The target is a KH_dom_type_1 domain-containing protein from Gongylonema pulchrum, possibly just one domain of it: MGLLPSGGFLFKTSLNLVRRILSPGSKLLKLIGEDVKFEITCGFNGRIWIKGLNIRETIAVYRIIRDSEFIAEPDIPILVDKQIRQLRGFPVDNEMNI

The starting binder is a nanobody (VHH): QVQLVESGGGLVQAGDSLRLSCAASGRTSSLYYMAWFRQAPGKEREFVAAIDWDDGSTYYADSVRGRFTISKDNAKNTVNLRMNSLKSEDTAIYYCAASGLKITIGPFRPDLFSYWGQGTQVTVSS

Predicted structure:
Amino acid sequence: MGLLPSGGFLFKTSLNLVRRILSPGSKLLKLIGEDVKFEITCGFNGRIWIKGLNIRETIAVYRIIRDSEFIAEPDIPILVDKQIRQLRGFPVDNEMNI
Amino acid sequence: QVQLVESGGGLVQAGDSLRLSCAASGRTSSLYYMAWFRQAPGKEREFVAAIDWDDGSTYYADSVRGRFTISKDNAKNTVNLRMNSLKSEDTAIYYCAASGLKITIGPFRPDLFSYWGQGTQVTVSS
């Protein structure tokens, strides 16, 4: 939990997750970036800062990264697609006023 | 979906200049970076230059710094690579690439770019 006044979201995770998502074998960040424009900075202390175009997209990116920790690499596209559909999904009960 | 189309490649002599262009279409507002990569025969695709789509900041591989200039034209959604003082070592297929991802740690890696053009050949003869 860490929405910043200047924008973006700061959170802490495991060093193993940071190393995994930055590795050449990981498709996670690229797949998110196909649908969401975002910036990411990863620290060696396990802190991650992310910023999308708005708060909704920033939190969606956070949820995808958080939820990816224990997902096998072949299942990462499924996770990303599911979360992006929720982000871009249709109004479920009533049309939303924006 | 973003589509990228390169143009401007060709055969030139060492010391000449050449200008590559990359036209982007589709959801270009989703982009953070547009970049040029190149691949010489038998080598891996390597970073050449990139430009931040929002603020215009430019980045160059050490091998081209001072000789190549990347620029953008927001009205045409194009990115240009002006290549001066060309060397035989610059012979390669040049690819335009784009990404909605900005990583502030590490180099511009090809595996982080989602959209790619078909490439344009640049051949520098001595």
């Amino acid at each position: 939990m860490g929405l910043l006044p200047s924008g973006g979201f700061l959170f802490k995770t495991s060093l193993n997750l940071v190393r995994r998502i930055l590795s050449p074998g990981s498709k996670l960040l690229k797949l998110i970036g196909e649908d969401v424009k975002f910036e990411i900075t990863c620290g060696f202390n396990g802190r991650i800062w992310i910023k999308g175009l708005n708060i909704r997209e920033t939190i969606a990116v956070y949820r995808i990264i958080r939820d990816s920790e224990f997902i096998a690499e072949p299942d990462i596209p499924i996770l990303v697609d599911k979360q992006i559909r929720q982000l871009r999904g249709f109004p479920v009960d009533n049309e939303m006023n924006i | 979906q973003v589509q990228l189309v390169e143009s401007g490649g060709g055969l030139v002599q060492a010391g000449d200049s050449l200008r590559l262009s990359c036209a982007a279409s589709g959801r270009t507002s989703s982009l953070y970076y547009m970049a040029w990569f190149r691949q010489a025969p038998g080598k891996e695709r390597e970073f050449v230059a990139a430009i931040d789509w929002d603020d215009g900041s430019t980045y160059y591989a050490d091998s081209v710094r001072g000789r190549f200039t990347i620029s953008k034209d927001n009205a045409k959604n194009t990115v240009n690579l002006r290549m001066n003082s060309l060397k035989s070592e610059d012979t390669a297929i040049y690819y335009c690439a784009a990404s909605g991802l900005k990583i502030t740690i590490g180099p511009f890696r090809p595996d982080l770019f989602s959209y790619w053009g078909q490439g344009t050949q640049v051949t520098v003869s001595s």

The site centers on the target's strand from Phe38 to Cys42, with neighboring helices and loops. The binder's CDR3 runs along this strand, pairing backbone to backbone through Gly100, Lys102 and Thr104, while CDR1 and CDR2 meet the target's Lys37. Numbering is sequential along each chain, not by an antibody scheme.

All structures and effects here are inferred from computer predictions, and none is measured. Each variant is compared with the parent sequence, the best design up to that point. Every changed residue belongs to the binder.

Problem: What happens with tryptophan in place of Tyr32 in CDR1, plus proline in place of Gly100 and isoleucine in place of Thr104 in CDR3?

Solution: The result is a large predicted loss, with no reliable binding pose. In the parent sequence, Tyr32 rests against the target's Lys37, Phe38 and Glu39, Gly100 pairs with Phe38, and Thr104 hydrogen bonds to Ile40 and Thr41. Tryptophan adds bulk, proline lacks a backbone NH, and isoleucine lacks a hydroxyl. Any of these could be responsible.

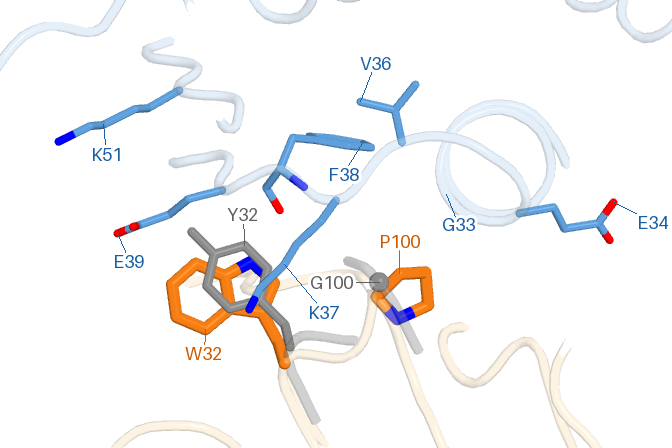
Proline in place of Gly100 and tryptophan in place of Tyr32 near the target's Lys37, Phe38 and Glu39, with old side chains gray, new ones orange and target residues blue. Dashes in these pictures mark polar contacts in a single prediction; the text goes by what most predictions agree on, which may be fewer bonds.

Problem: How does CDR3 respond to aspartate in place of Leu101, threonine in place of Arg109 and tryptophan in place of Ser114?

Solution: This variant is computed to be strongly unfavorable and cannot be placed with confidence. Leu101 lies against the target's Leu29 and Phe38, a hydrophobic surface that probably suits a charge poorly. Arg109 and Ser114 hydrogen bond to the target backbone at Leu22 and Lys30, which a shorter and a bulkier side chain may not manage. The effects cannot be separated.

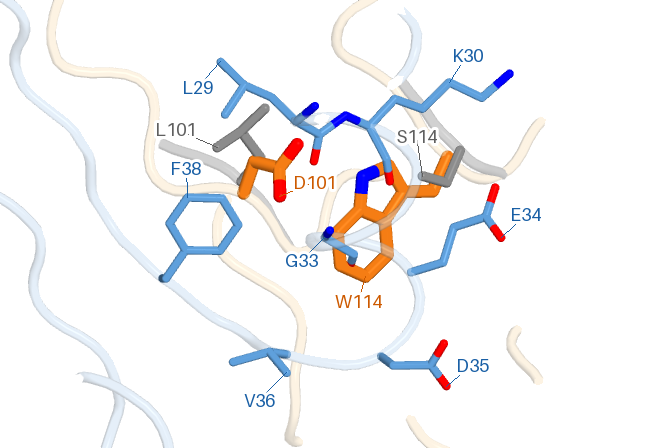
Aspartate in place of Leu101 and tryptophan in place of Ser114, laid onto the parent's pose near the target's Leu29, Lys30, Glu34 and Phe38.

Problem: What does aspartate in place of Tyr32 do on its own?

Solution: It brings a large predicted loss, and no dependable pose emerges. Aspartate gives up the broad ring that covers the target's Lys37, Phe38 and Glu39, and it may put a negative charge beside Glu39. This lone change suggests that the tyrosine is important.

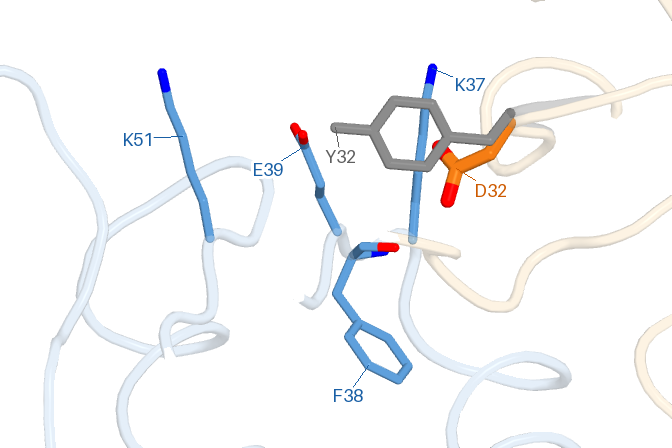
Aspartate in place of Tyr32, laid onto the parent's pose beside the target's Lys37, Phe38 and Glu39.

Problem: What follows from proline in place of both Gly100 and Leu101, with asparagine in place of Ser114?

Solution: The combination is computed to be unfavorable. Pro100 touches the target's Gly33 but loses the backbone bond to Phe38, and Pro101 keeps Phe38 but leaves Leu29, which the binder's Ile103 now contacts. Asn114 still bonds to the target's Lys30 backbone but no longer rests on Glu34, and the binder's Tyr115 loses its bond there too. Disrupted strand pairing is one plausible cause.

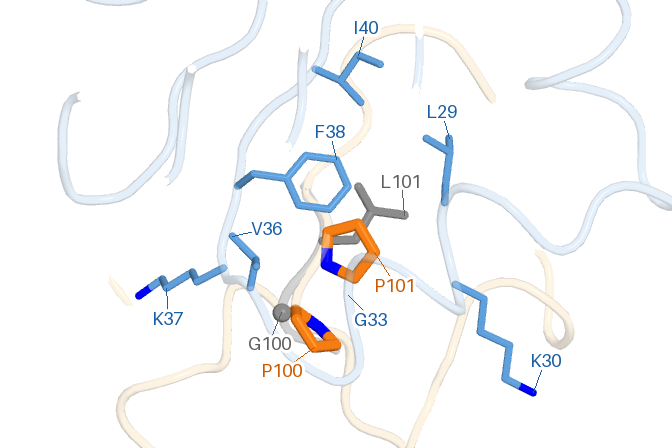
Prolines in place of Gly100 and Leu101 near the target's Leu29, Gly33 and Phe38.

Problem: How does the binder fare with lysine in place of Ser30, arginine in place of Tyr32 and leucine in place of Lys102?

Solution: A large loss is predicted, and the pose becomes uncertain. The binder's Ser30 only grazes the target's Lys37, but Tyr32 and Lys102 both lie against Glu39. Losing the tyrosine ring again may matter, as may adding positive charges near Lys37, though no single change can be blamed.

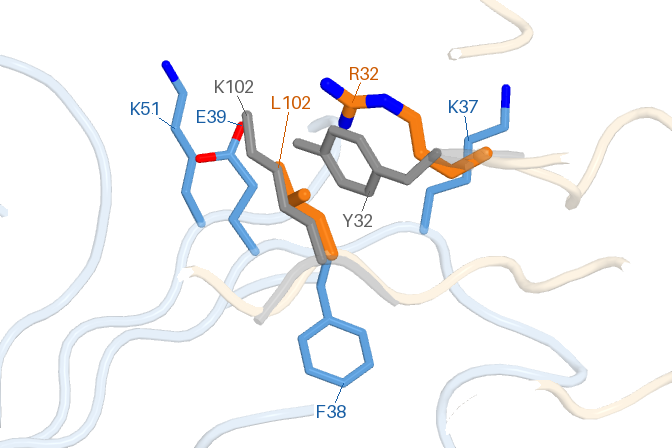
Arginine in place of Tyr32 and leucine in place of Lys102 near the target's Lys37, Phe38 and Glu39.

Problem: What is the effect of valine in place of Leu101?

Solution: The change is computed to be favorable. Valine keeps the contacts with the target's Leu29 and Phe38, and the binder's Ser114 gains a hydrogen bond to the target's Glu34. Valine is still hydrophobic, and its branching near the backbone favors an extended chain, which may help CDR3 pair with the strand. This variant becomes the parent sequence.

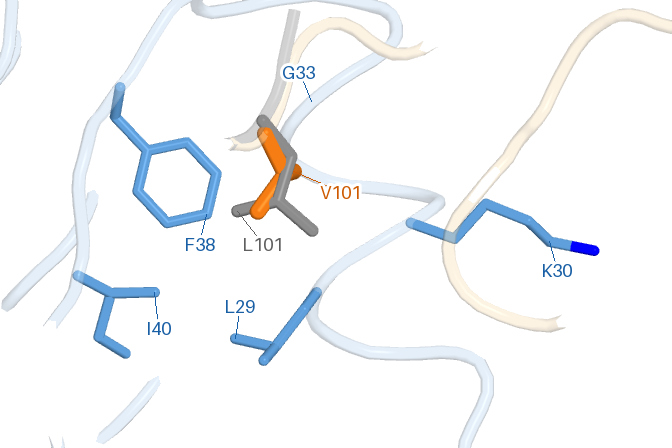
Valine in place of Leu101 beside the target's Leu29, Phe38 and Ile40.

Problem: What comes of leucine in place of Phe113, late in CDR3?

Solution: This is a predicted loss. Either side chain only brushes the target's Lys30, so the effect looks indirect. The binder's Ile103 picks up the target's Leu22, but Val101 leaves Leu29 and Ser114 loses its new bond to Glu34. The phenylalanine may support the loop's shape.

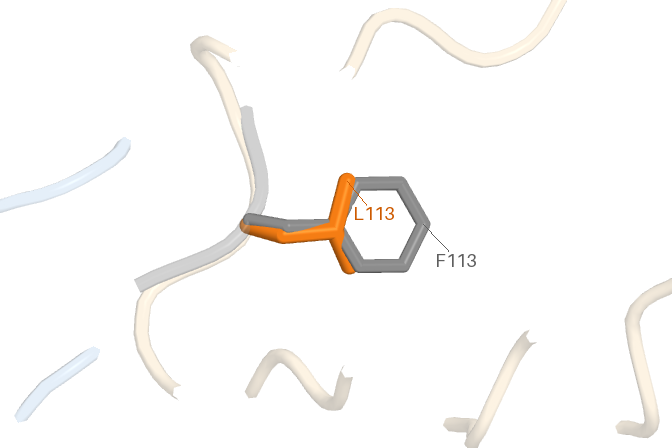
Leucine in place of Phe113, with no target residue close enough to draw.

Problem: How does tyrosine in place of Lys102 compare?

Solution: Tyrosine is computed to be unfavorable here. It keeps the backbone bonds to the target's Phe38 and Ile40 and still rests on Glu39, so the contacts do not explain the result. Removing a positive charge beside that glutamate is a possible reason.

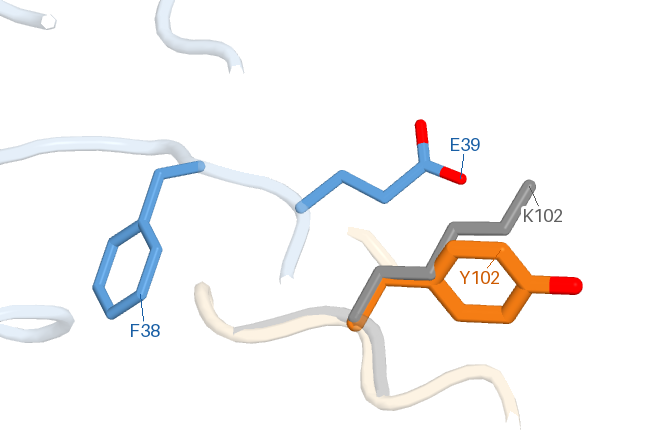
Tyrosine in place of Lys102 beside the target's Phe38 and Glu39.

Problem: What happens with valine in place of Ile103?

Solution: The variant gives a predicted gain and becomes the parent sequence. Ile103 touches the target's Leu29 and Ile40, whereas valine touches only Ile40. The lost contact does not account for a gain, though a smaller hydrophobic side chain may fit more easily between the paired strands and the helix.

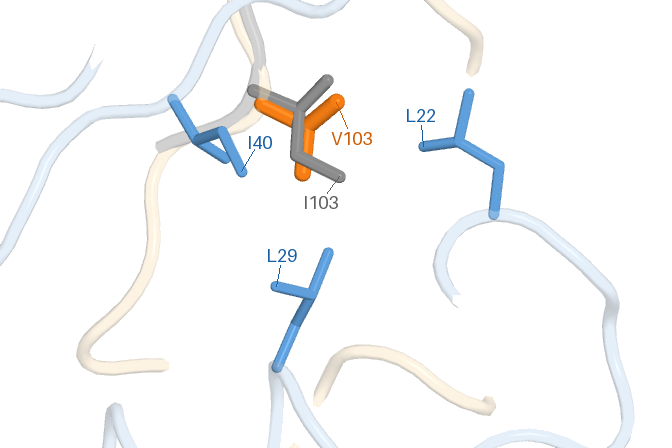
Valine in place of Ile103 near the target's Leu22, Leu29 and Ile40.

Problem: What does glutamate in place of Pro107 do in CDR3?

Solution: It is computed to be neutral, so the parent sequence stays. Neither residue holds a lasting contact with the target, and the binder's Ile105 slips off the target's Thr41 at no evident cost.

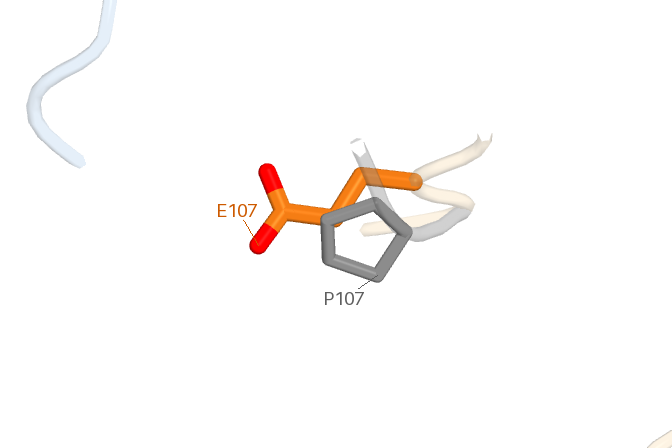
Glutamate in place of Pro107, with no target residue within drawing range.

Problem: What is the effect of aspartate in place of Ser57 in CDR2?

Solution: The prediction is essentially unchanged, and the change is not kept. This position has no stable contact before or after, so the added charge apparently finds no partner on the target.

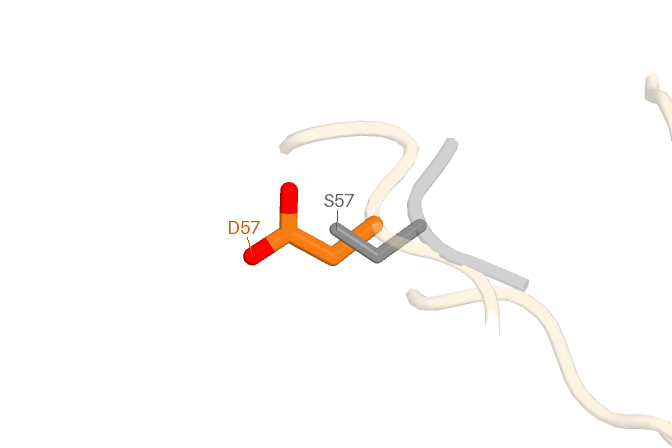
Aspartate in place of Ser57, with no target residue near enough to show.

Problem: How does threonine in place of Ser29 in CDR1 fare?

Solution: Neither gain nor loss is predicted, and serine stays. Both small polar residues merely graze the target's Lys37, so the extra methyl group seems to have little to do.

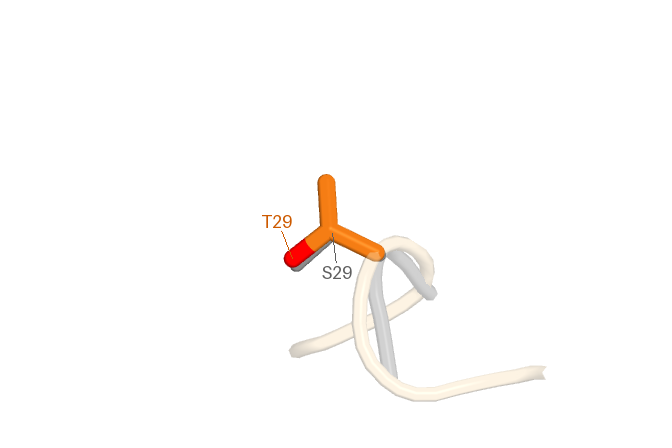
Threonine in place of Ser29, with no target residue close enough to draw.

Problem: What follows from alanine in place of Ser30?

Solution: This variant is computed to be about level with the parent sequence and is set aside. Alanine, like serine, only skims the target's Lys37, suggesting that the hydroxyl contributes little.

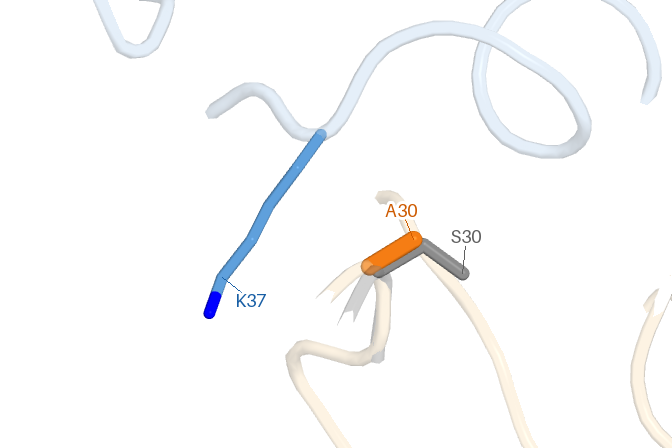
Alanine in place of Ser30 near the target's Lys37.

Problem: What comes of arginine in place of Ser30, with alanine in place of Ser99 and leucine in place of Gly106 in CDR3?

Solution: Together they are computed to be favorable, and all enter the parent sequence. Where serine hardly reached the target, Arg30 forms salt bridges with its Asp35 and Glu57 and bonds to the Asp35 backbone, despite approaching the like-charged Arg88. Leu106 adds hydrophobic contact with the target's Leu22, which glycine lacked, while position 99 stays clear of the target.

Elsewhere, the binder's Lys102 gains a salt bridge with Glu39, Arg109 settles on Pro24, and Thr104 takes over from Ile105 in packing against Thr41. Arg30 and Leu106 are both plausible contributors, but neither is tested alone.

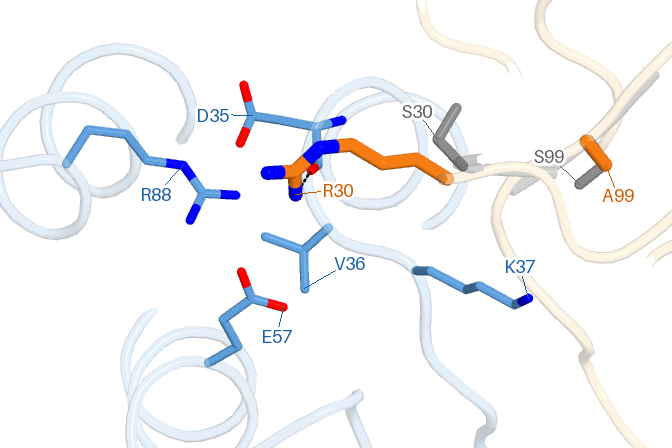
Arginine in place of Ser30 and alanine in place of Ser99, with the target's Asp35, Glu57 and Arg88.

Problem: How does CDR3 respond to serine in place of Gly100, glycine in place of Ser114 and methionine in place of Tyr115?

Solution: The predicted loss is large. Ser100 keeps the backbone pairing with the target's Phe38 and adds a bond to Gly33. However, Gly114 gives up the serine's bonds to the target's Lys30 and Glu34, and Met115 loses the tyrosine's bond to the Glu34 backbone. Releasing this helix is a likely cause, although Ser100 cannot be ruled out.

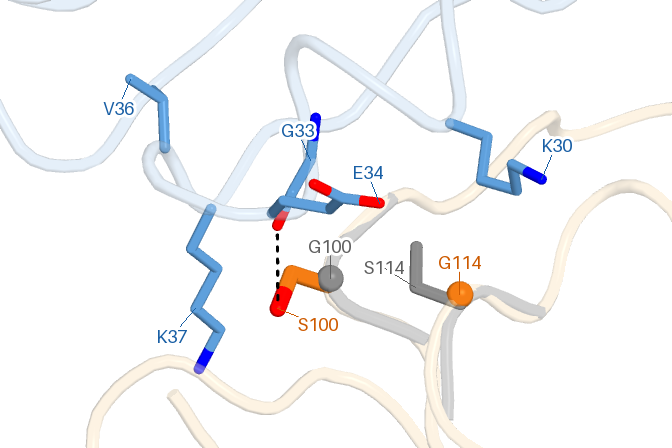
Serine in place of Gly100 and glycine in place of Ser114 near the target's Lys30, Gly33 and Glu34.

Problem: What happens with glycine in place of Ile105?

Solution: The change is computed to be neutral and is not carried forward. Ile105 only lightly touches the target's Leu22 and Cys42, and glycine makes no lasting contact. The binder's Thr104 also loses a hydrogen bond to the Ile40 backbone, apparently without penalty.

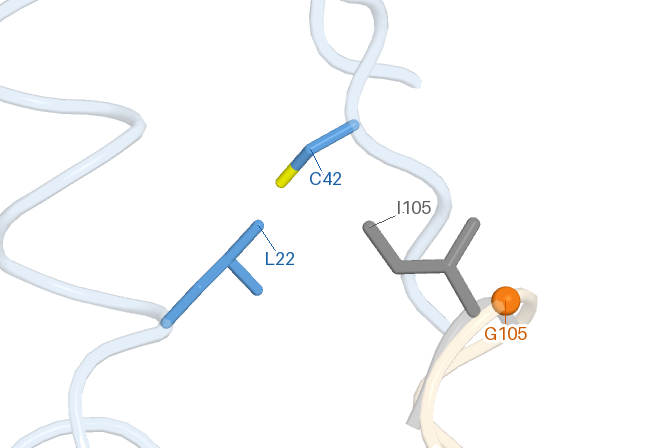
Glycine in place of Ile105 near the target's Leu22 and Cys42.

Problem: What does valine in place of Met34 in CDR1 do?

Solution: Little difference is predicted, and methionine stays. Neither hydrophobic side chain engages the target, which probably explains the tolerance.

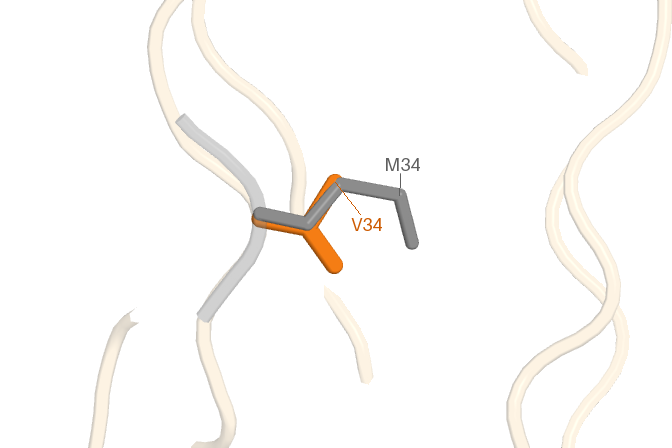
Valine in place of Met34, with no target residue within drawing range.

Problem: What is the effect of glycine in place of Ser29?

Solution: Glycine is computed to be neutral, leaving the parent sequence as it is. It brushes the target's Lys37 just as serine and threonine do, so the side chain here appears to matter little.

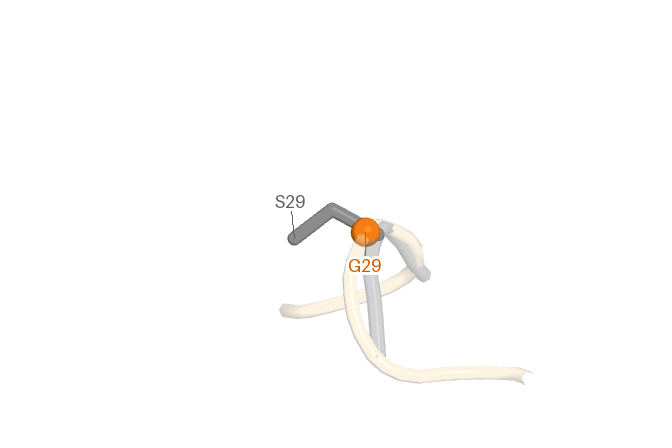
Glycine in place of Ser29, with no target residue near enough to show.

Problem: How does tyrosine in place of Leu31 in CDR1 compare?

Solution: It gives a predicted loss and is dropped. The backbone of Leu31 hydrogen bonds to the target's Lys37, which tyrosine hardly reaches. The binder's Lys102 also loses its salt bridge with Glu39, and Ser114 a bond to Glu34. The larger ring may shift CDR1 and disturb CDR3 in turn.

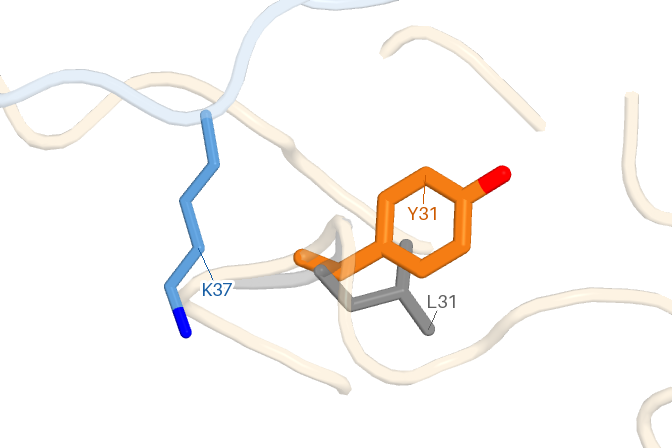
Tyrosine in place of Leu31 near the target's Lys37.

The best design overall carries Arg30, Ala99, Val101, Val103 and Leu106. It shows a large predicted gain over the start and has a confidently modelled interface, though whether it really binds is unknown.

Its sequence is: QVQLVESGGGLVQAGDSLRLSCAASGRTSRLYYMAWFRQAPGKEREFVAAIDWDDGSTYYADSVRGRFTISKDNAKNTVNLRMNSLKSEDTAIYYCAAAGVKVTILPFRPDLFSYWGQGTQVTVSS

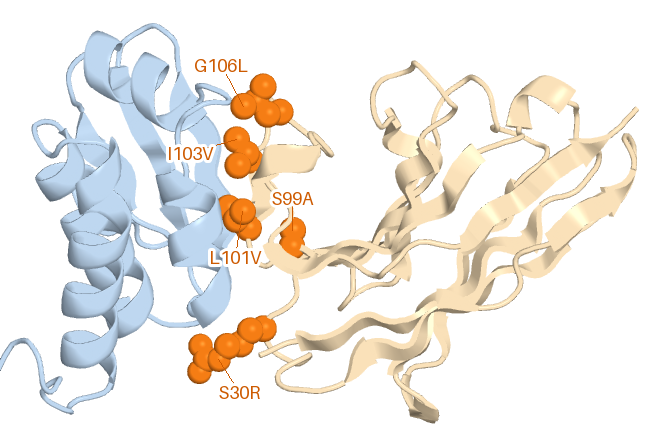
The final complex, with the target pale blue, the binder pale orange and the side chains that differ from the start as orange spheres.

The predictions favor a CDR3 that pairs with the target's strand through the backbones of Gly100, Lys102 and Thr104. Along it, they favor compact hydrophobic valines at 101 and 103, facing Phe38 and Ile40, and a positive lysine at 102 beside Glu39. In CDR1 they favor keeping the Tyr32 ring over the strand and Leu31 next to the target's Lys37, which also forms a salt bridge with the binder's Asp54.

Around this core, the favored design uses the binder's Ser114 and Tyr115 to hydrogen bond to the helix bearing Lys30 and Glu34, with Phe113 as likely support, and Arg109 to reach the target's Leu22 backbone. A long positive side chain at binder position 30, facing Asp35 and Glu57, and a hydrophobic one at 106, facing Leu22, are supported only as part of a combined change. Binder positions 29, 34, 57, 105 and 107 tolerate the changes tried without benefit.

The predictions argue against aspartate at 32, tyrosine at 31 or 102, and leucine at 113. With less certainty, since these appear only in combinations, they also discourage prolines in the paired segment, a charge at 101 and removing the hydrogen-bonding side chains at 114 and 115.